# Side-chain replacements in a minibinder against a DUF1579 protein

The target is a DUF1579 domain-containing protein from Propionibacteriales, possibly a single domain of it: MPENNPATDQSPAEALQTLAPLIGHWTVSGPSSSGTVSYEWYDGGNFIVQRVDLGEEGRGIEYIGLDADSGTLRSHFFGTNGKILEYTYELAGSTLTIWFGGPESPAKFVGEFNADYTVNTGAWQWPGGGYESTMTRRDGDDQ

The starting design is a 90-residue minibinder: LSEKEERKLYVEELFEEFMKLMTKQLYLVYTFSEEQKIPAGDNVTRKETFNGMKEWMRENLEKLMKDYGFTEKERKKLRKKFEKEMKKLQ

The predicted pose of the binder on its target:
């Protein structure tokens, strides 16, 4: 098999497998936020869908997929208030990084999963500010 | 144009592109801190964000000047221009 630029040769489904530990239902907690999120495979397996309920200004749906040109996992959030926001995701081992915008962004989340991937402890951060955010896996199905 | 004049234009063009990028990053961070899914709320002011971003941009200017091999005379000139531009953005 010929070797090419490996990041751009992956199918979206293959690239998204690195985010498989996110799949499921979570409680989000912290001084600036509380609520729930869920991640599930979109029909066809070429996107992960995040359903977000973090209060009135943070409620919506987000699609995470492979941006083939850059080889990064990009997302678009569509808020119930009409906001459209863009992020970039990376899970490298236990470290979850989510940039607001692209990987060059100074605004990002960095968090660490515990060993069984049931708690991610981290913070959103940018030069001059930030806030802590913890995501804890919920037992069983959402109620 | 002489080599000296070409160098001067090159340095000025790089600085202009740098400032365009830095200004976009400032605006992106304002958008993030004020409008993303969970705004930072009242915990961080726009002034605090601006001051942090200014220091971050200053560090990036130093890296740019080092990576492109700018002379000390050029670096001093651009540092002054940078501070003037940041006052306009505040």
């Amino acid at each position: 098999m010929p070797e090419n630029n490996p990041a751009t040769d992956q199918s979206p489904a293959e690239a998204l497998q690195t985010l498989a530990p996110l799949i499921g239902h979570w409680t989000v907690s912290g001084p600036s936020s509380s609520g729930t999120v869920s991640y599930e495979w979109y029909d066809g397996g070429n996107f992960i869908v995040q359903r977000v309920d973090l209060g009135e200004e943070g409620r919506g749906i987000e699609y995470i997929g492979l941006d083939a040109d850059s080889g990064t996992l990009r997302s678009h959030f569509f808020g119930t208030n009409g906001k459209i926001l863009e992020y970039t995701y990376e899970l490298a081992g236990s470290t979850l990084t989510i940039w607001f915008g692209g990987p060059e962004s100074p605004a990002k989340f960095v968090g660490e999963f515990n060993a069984d991937y049931t708690v991610n402890t981290g913070a959103w951060q940018w030069p001059g500010g930030g806030y802590e955010s913890t995501m804890t896996r919920r037992d069983g199905d959402d109620q | 144009l002489s080599e000296k004049e070409e160098r001067k234009l090159y340095v000025e063009e790089l600085f202009e592109e740098f400032m365009k990028l830095m200004t976009k990053q400032l605006y992106l961070v304002y958008t993030f801190s004020e409008e993303q899914k969970i705004p930072a709320g009242d915990n961080v002011t726009r002034k605090e964000t601006f001051n942090g971003m200014k220091e971050w941009m200053r560090e990036n200017l130093e890296k740019l000047m080092k990576d492109y091999g700018f002379t000390e005379k050029e670096r001093k000139k651009l540092r002054k221009k940078f501070e003037k531009e940041m006052k306009k953005l505040q």

The target site spans strands and loops. The strands supply aromatic Phe100, Trp124, Trp126 and Tyr131, along with Lys83, Leu85 and Ala107; the loops supply Ser32, Glu57, Glu104, Pro106 and Pro127. The binder meets them with its first helix, the following loop and its second helix.

All structures and binding outcomes here are computational predictions, not measurements. Each design is made from the best design so far and compared with it. Below, residues belong to the binder unless marked as the target's.

## 1. Serine 33 to valine

The thing to know about serine 33 to valine is that it strengthens the predicted interaction. Both side chains lie against target Trp126 from the first helix, but nonpolar valine probably suits the indole ring better than a hydroxyl does. Val33 is carried forward.

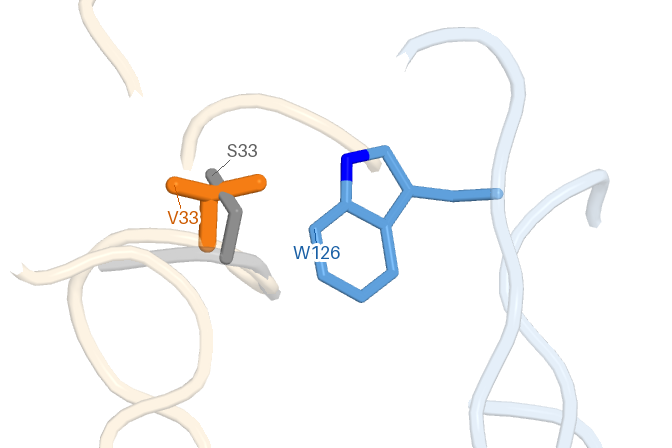
Serine 33 to valine beside target Trp126, with the old side chain gray, the new one orange and target residues blue. Each close-up shows one of several predicted models, with close polar atoms joined by dashes; only those that persist from model to model count as bonds in the text.

## 2. Phenylalanine 32 to valine, alanine 40 to tryptophan

The verdict on these first-helix replacements is reduced predicted binding. Phe32 touches target Phe100, Ala107, Trp124 and Trp126, whereas valine falls short of Trp124. Trp40 leaves target Trp126 for a patch including target Pro31 and Leu54. Either lost aromatic packing or added bulk could be responsible.

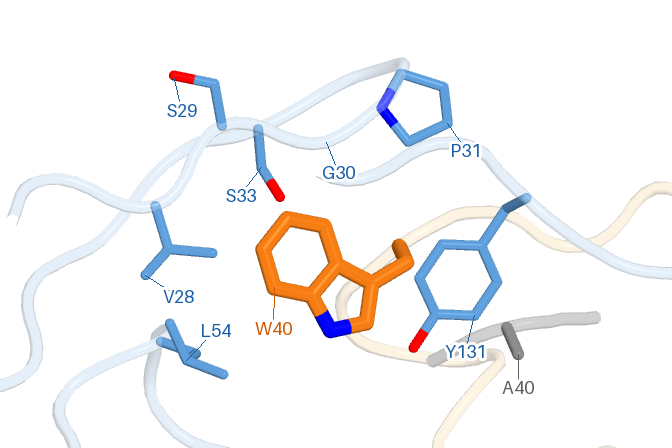
Alanine 40 to tryptophan near target Pro31, Leu54 and Tyr131, with the old binder overlaid on the new pose.

## 3. Glutamine 25 to leucine

Against the best design so far, this replacement brings essentially no predicted change. In the first helix, leucine keeps glutamine's contact with target Pro106 and adds target Glu104, to no evident benefit. Gln25 stays.

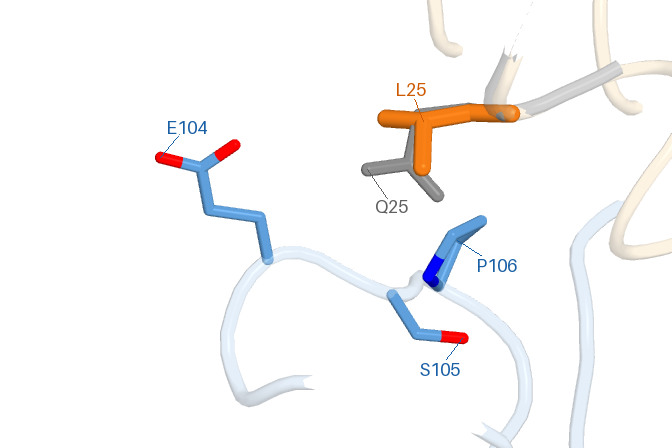
Glutamine 25 to leucine beside target Glu104, Ser105 and Pro106.

## 4. Valine 29 to glutamate

Valine 29 to glutamate greatly weakens the modelled interaction. Val29, in the first helix, rests on target Pro106 and Trp126. Glutamate loses the tryptophan, the pose shifts, and Thr31 leaves target Phe100. A likely cause is the cost of stripping water from a charge against a nonpolar surface.

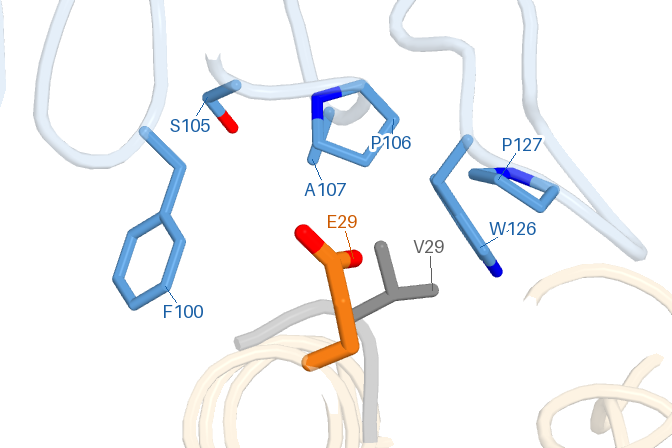
Valine 29 to glutamate near target Pro106, Ala107 and Trp126.

## 5. Valine 33 to isoleucine, tryptophan 56 to leucine

The verdict on this pair is about unchanged predicted binding. Ile33 meets target Trp126 as valine does. In the second helix, Leu56 retains target Pro106 but gives up target Pro127. The nonpolar exchanges seem tolerated together, though their effects could offset each other. Neither is kept.

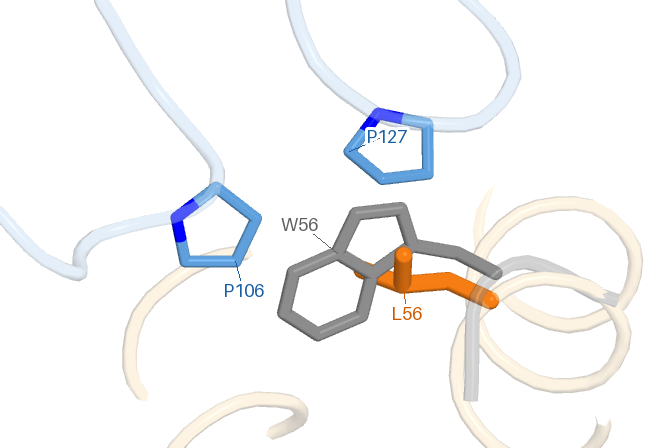
Tryptophan 56 to leucine beside target Pro106 and Pro127.

## 6. Isoleucine 38 to valine, methionine 53 to tyrosine

This pair is a large predicted regression from the best design so far. Late in the first helix, Val38 keeps target Leu54 but loses both packing and a backbone hydrogen bond with target Tyr131. In the second helix, Tyr53 keeps target Pro127 but loses target Pro106, perhaps because a rigid ring adapts less readily than methionine. Either loss may matter.

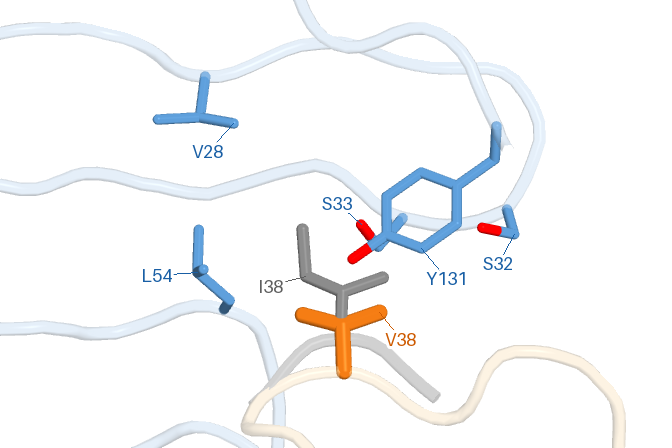
Isoleucine 38 to valine near target Ser33, Leu54 and Tyr131.

## 7. Glutamate 35 to leucine

Glutamate 35 to leucine leaves the computed interaction much as it is. This first-helix position trades a backbone hydrogen bond to target Lys83 for packing against target Lys83, Leu85 and Phe100, while Lys37 loses its salt bridge to target Glu62. Gains and losses may cancel, and Glu35 stays.

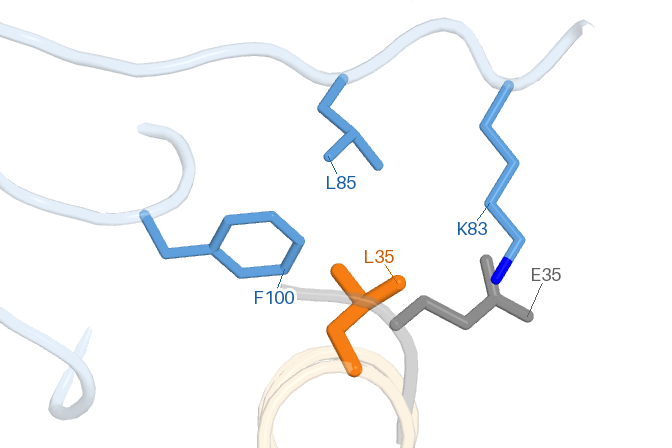
Glutamate 35 to leucine beside target Lys83, Leu85 and Phe100.

## 8. Threonine 31 to tryptophan, glutamine 36 to leucine

The verdict on these first-helix replacements is reduced binding in the model. Thr31 touches target Phe100, but the larger tryptophan finds no lasting partner. Leu36 lies against target Trp126 and Tyr131, yet its side chain cannot reproduce glutamine's hydrogen bond to the tyrosine. Extra hydrophobic surface apparently fails to repay these losses.

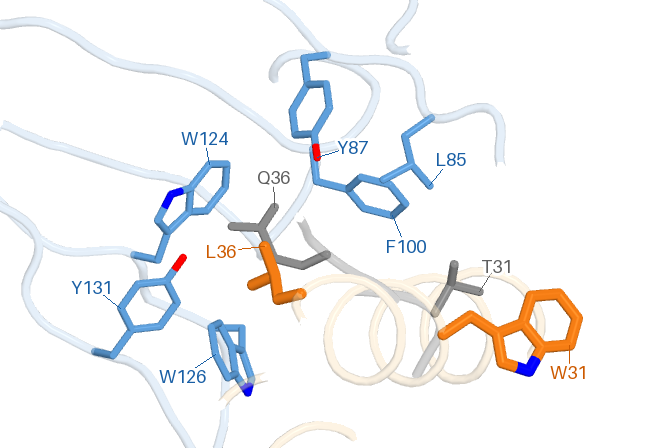
Threonine 31 to tryptophan and glutamine 36 to leucine near target Phe100, Trp126 and Tyr131.

## 9. Proline 39 to alanine, alanine 40 to leucine

Compared with the best design so far, predicted binding is about level. At the end of the first helix, Ala39 exchanges proline's contact with target Glu57 for target Tyr131 and a backbone hydrogen bond to target Ser32. Leu40, though larger, meets the same target Trp126 and Tyr131 as alanine. Neither is kept.

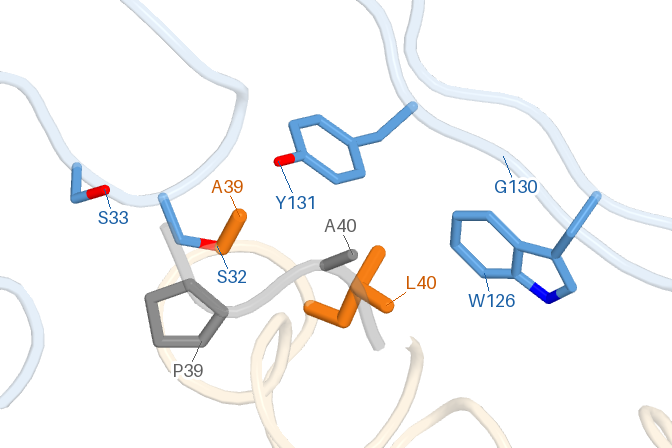
Proline 39 to alanine and alanine 40 to leucine near target Ser32, Trp126 and Tyr131, with the old binder overlaid.

## 10. Aspartate 42 to valine

The thing to know about aspartate 42 to valine is that it strengthens the modelled interaction. In the loop, aspartate has no consistent partner, whereas valine reaches target Tyr131. Covering that ring with a nonpolar group plausibly supplies the gain, which comes despite losing the salt bridge from Lys37 to target Glu62. Val42 is carried forward with Val33.

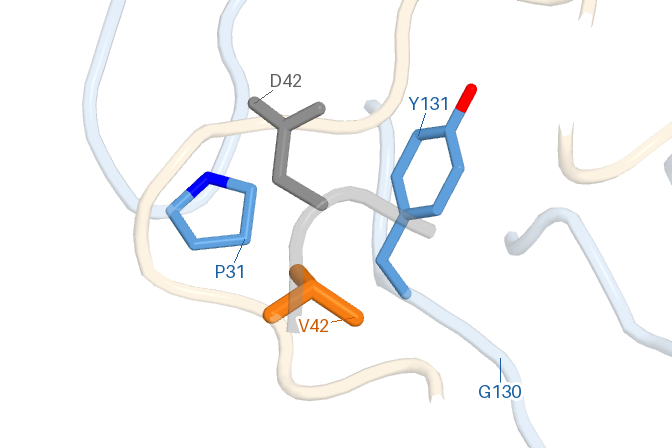
Aspartate 42 to valine near target Pro31, Gly130 and Tyr131, with the old binder overlaid.

## 11. Glutamine 25 to leucine

The verdict on this replacement, now alongside Val42, is essentially unchanged predicted binding. Leucine again adds target Glu104 to the contact with target Pro106, so an extra contact need not mean a better design. Gln25 stays.

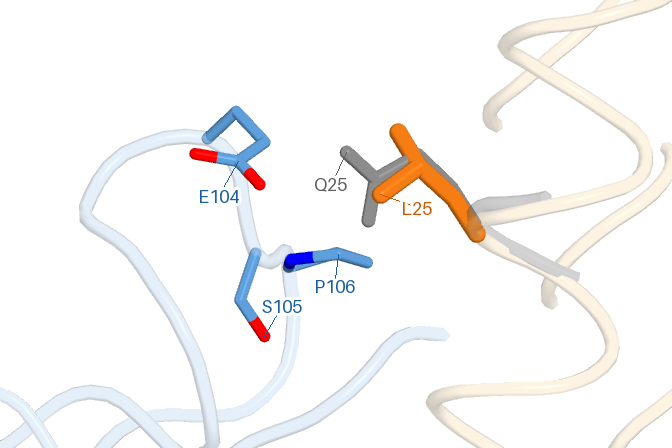
Glutamine 25 to leucine near target Glu104 and Pro106.

## 12. Valine 29 to methionine, phenylalanine 32 to aspartate

This pair falls far below the best design so far in predicted binding. The binder cannot be placed reliably, so its new contacts are unknown. Val29 and Phe32 ordinarily cover the nonpolar patch around target Trp126. Exchanging a phenyl ring for a short carboxylate is probably costly there, although methionine may contribute.

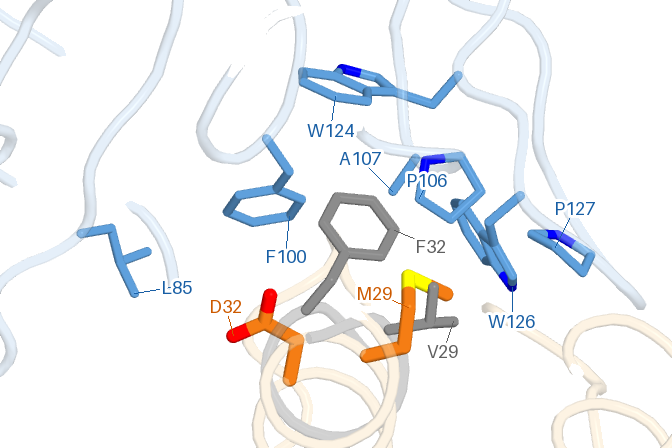
Valine 29 to methionine and phenylalanine 32 to aspartate, with target Phe100, Pro106, Trp124 and Trp126.

## 13. Leucine 21 to histidine

Leucine 21 to histidine has little effect on the predicted interaction. Leu21, in the first helix, makes no sustained target contact, and histidine only grazes target Glu104. The position appears peripheral, and leucine stays.

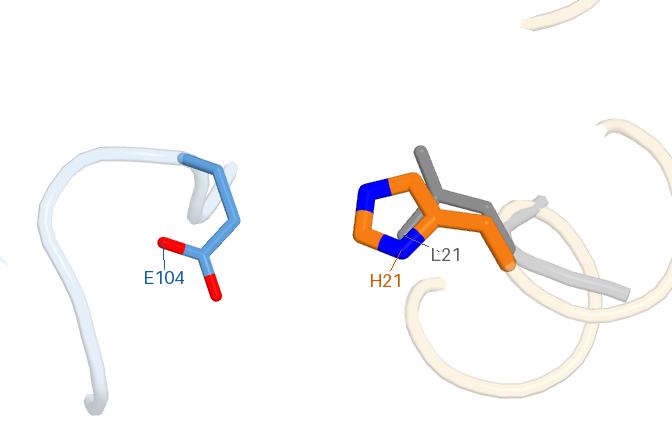
Leucine 21 to histidine near target Glu104.

## 14. Valine 29 to isoleucine, alanine 40 to valine

The verdict on this pair is reduced computed binding. Ile29 keeps target Pro106 and Trp126 and adds target Ala107. Val40 makes a backbone hydrogen bond to target Ser32, which alanine only brushes. These contacts do not explain the decline.

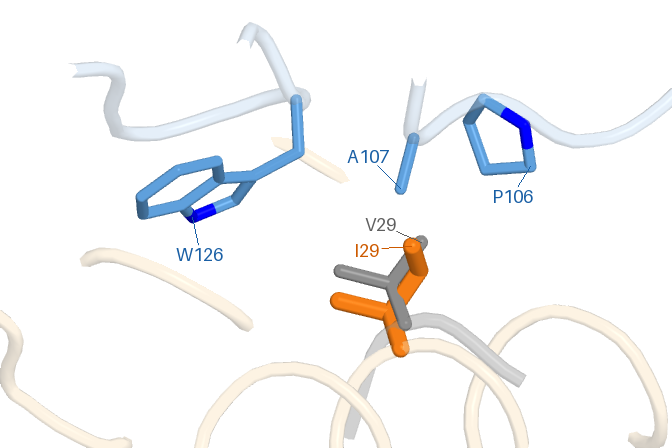
Valine 29 to isoleucine beside target Pro106, Ala107 and Trp126.

## 15. Proline 39 to alanine

This replacement roughly matches the best design so far in predicted binding. Proline here rests on target Pro31 and Tyr131, while alanine only skims target Leu54, Glu57 and Gly58. New packing by Gln36 on target Tyr131 and Val42 on target Trp126 may compensate. Pro39 stays.

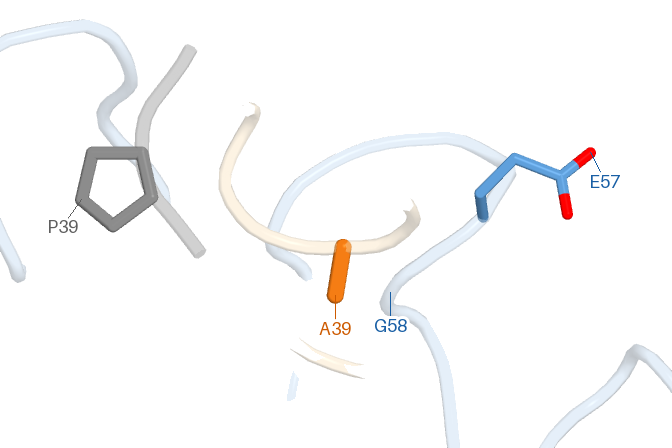
Proline 39 to alanine near target Glu57 and Gly58, with the old binder overlaid.

## 16. Proline 39 to tyrosine

Proline 39 to tyrosine weakens the predicted interaction. The residue leaves target Pro31 and Tyr131 for target Gly58, and the pose shifts. Gln36 loses its hydrogen bond to target Tyr87, but that also happens with the tolerated alanine, so tyrosine's bulk is the likelier cause.

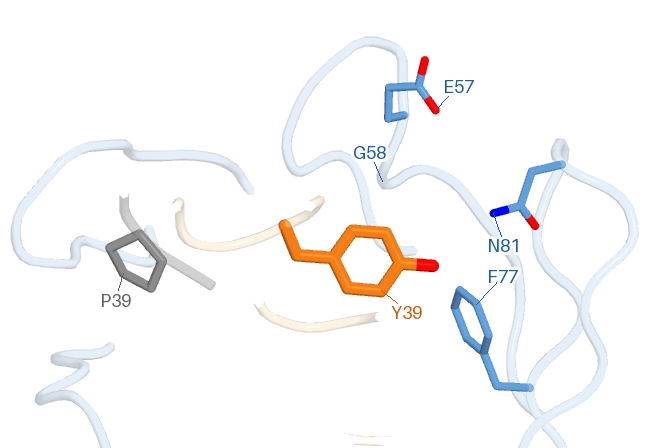
Proline 39 to tyrosine near target Glu57, Gly58 and Phe77, with the old binder overlaid.

## 17. Glutamine 25 to leucine, proline 39 to threonine

The verdict on this pair is improved predicted binding. Leu25 adds target Glu104, and Thr39 trades target Pro31 and Tyr131 for target Gly58, while Gln36 and Ala40 settle against that tyrosine. Leu25 alone makes little difference, which points to threonine or the combination. Tyr39 produces similar contacts, so threonine's smaller size may matter. Both replacements are carried forward.

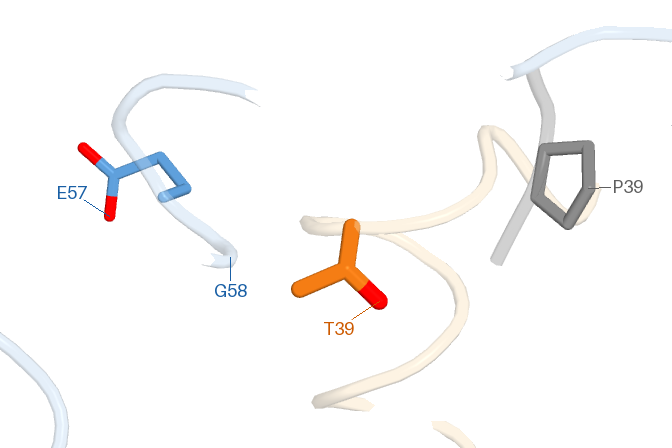
Proline 39 to threonine near target Glu57 and Gly58, with the old binder overlaid.

## 18. Leucine 28 to methionine, valine 42 to alanine

This pair is a predicted regression from the best design so far. In the first helix, Met28 keeps target Phe100 and adds target Ser105. Ala42 keeps target Trp126 but no longer reaches target Tyr131. That loss fits the earlier benefit of Val42, though methionine's effect cannot be separated out.

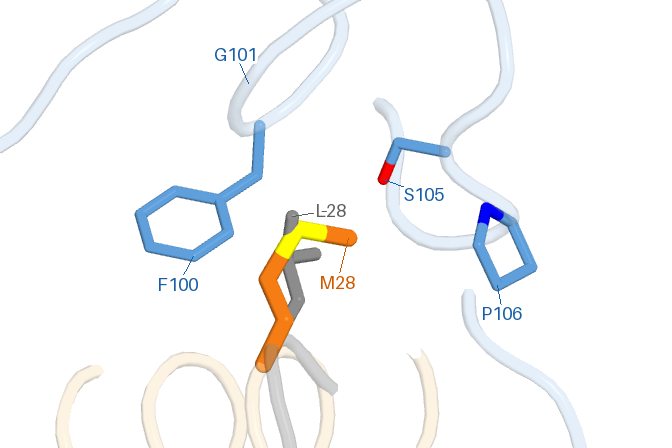
Leucine 28 to methionine near target Phe100 and Ser105.

## 19. Glutamate 48 to arginine

Glutamate 48 to arginine leaves the modelled interaction about the same. In the second helix, glutamate has no regular target partner and arginine just reaches target Gly128, so the charge reversal probably lies too far out to matter. Glu48 stays.

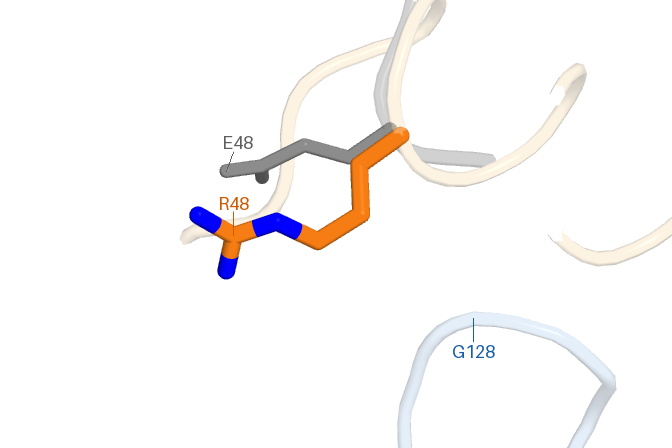
Glutamate 48 to arginine near target Gly128.

## What the target wants from a binder

Design 17 is the best overall, with far better predicted binding than the start. It carries Leu25, Val33, Thr39 and Val42: LSEKEERKLYVEELFEEFMKLMTKLLYLVYTFVEEQKITAGVNVTRKETFNGMKEWMRENLEKLMKDYGFTEKERKKLRKKFEKEMKKLQ

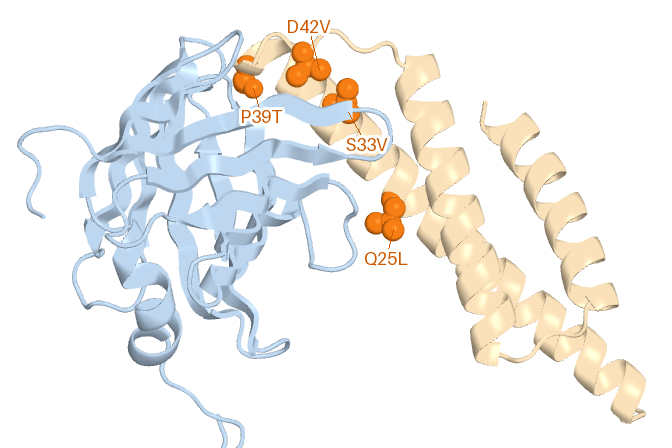
The final complex, with the target pale blue, the binder pale orange and side chains that differ from the start as orange spheres.

The predictions favor a nonpolar face on the first helix. Leu28 and Thr31 cover target Phe100, Val29 spans target Pro106 and Trp126, and aromatic Phe32 sits among target Phe100, Trp124 and Trp126. Small branched hydrophobic residues are favored at position 33, against target Trp126, and at loop position 42, against target Tyr131. From the second helix, Met53 and Trp56 cover target Pro106 and Pro127.

Near the end of the first helix, the favored arrangement is more mixed: Gln36 hydrogen-bonds to target Tyr131, Ile38 lies against target Glu57, and positions 39 and 40 stay compact, with Thr39 favored in the company of Leu25.

The predictions argue most directly against a negative charge at 29 and a bulky ring at 39. Paired replacements also suggest caution about shrinking residues 32, 38 or 42, removing the amide at 36, or putting large rings at 31, 40 or 53. The single replacements tried at 21, 25, 35 and 48 make little predicted difference.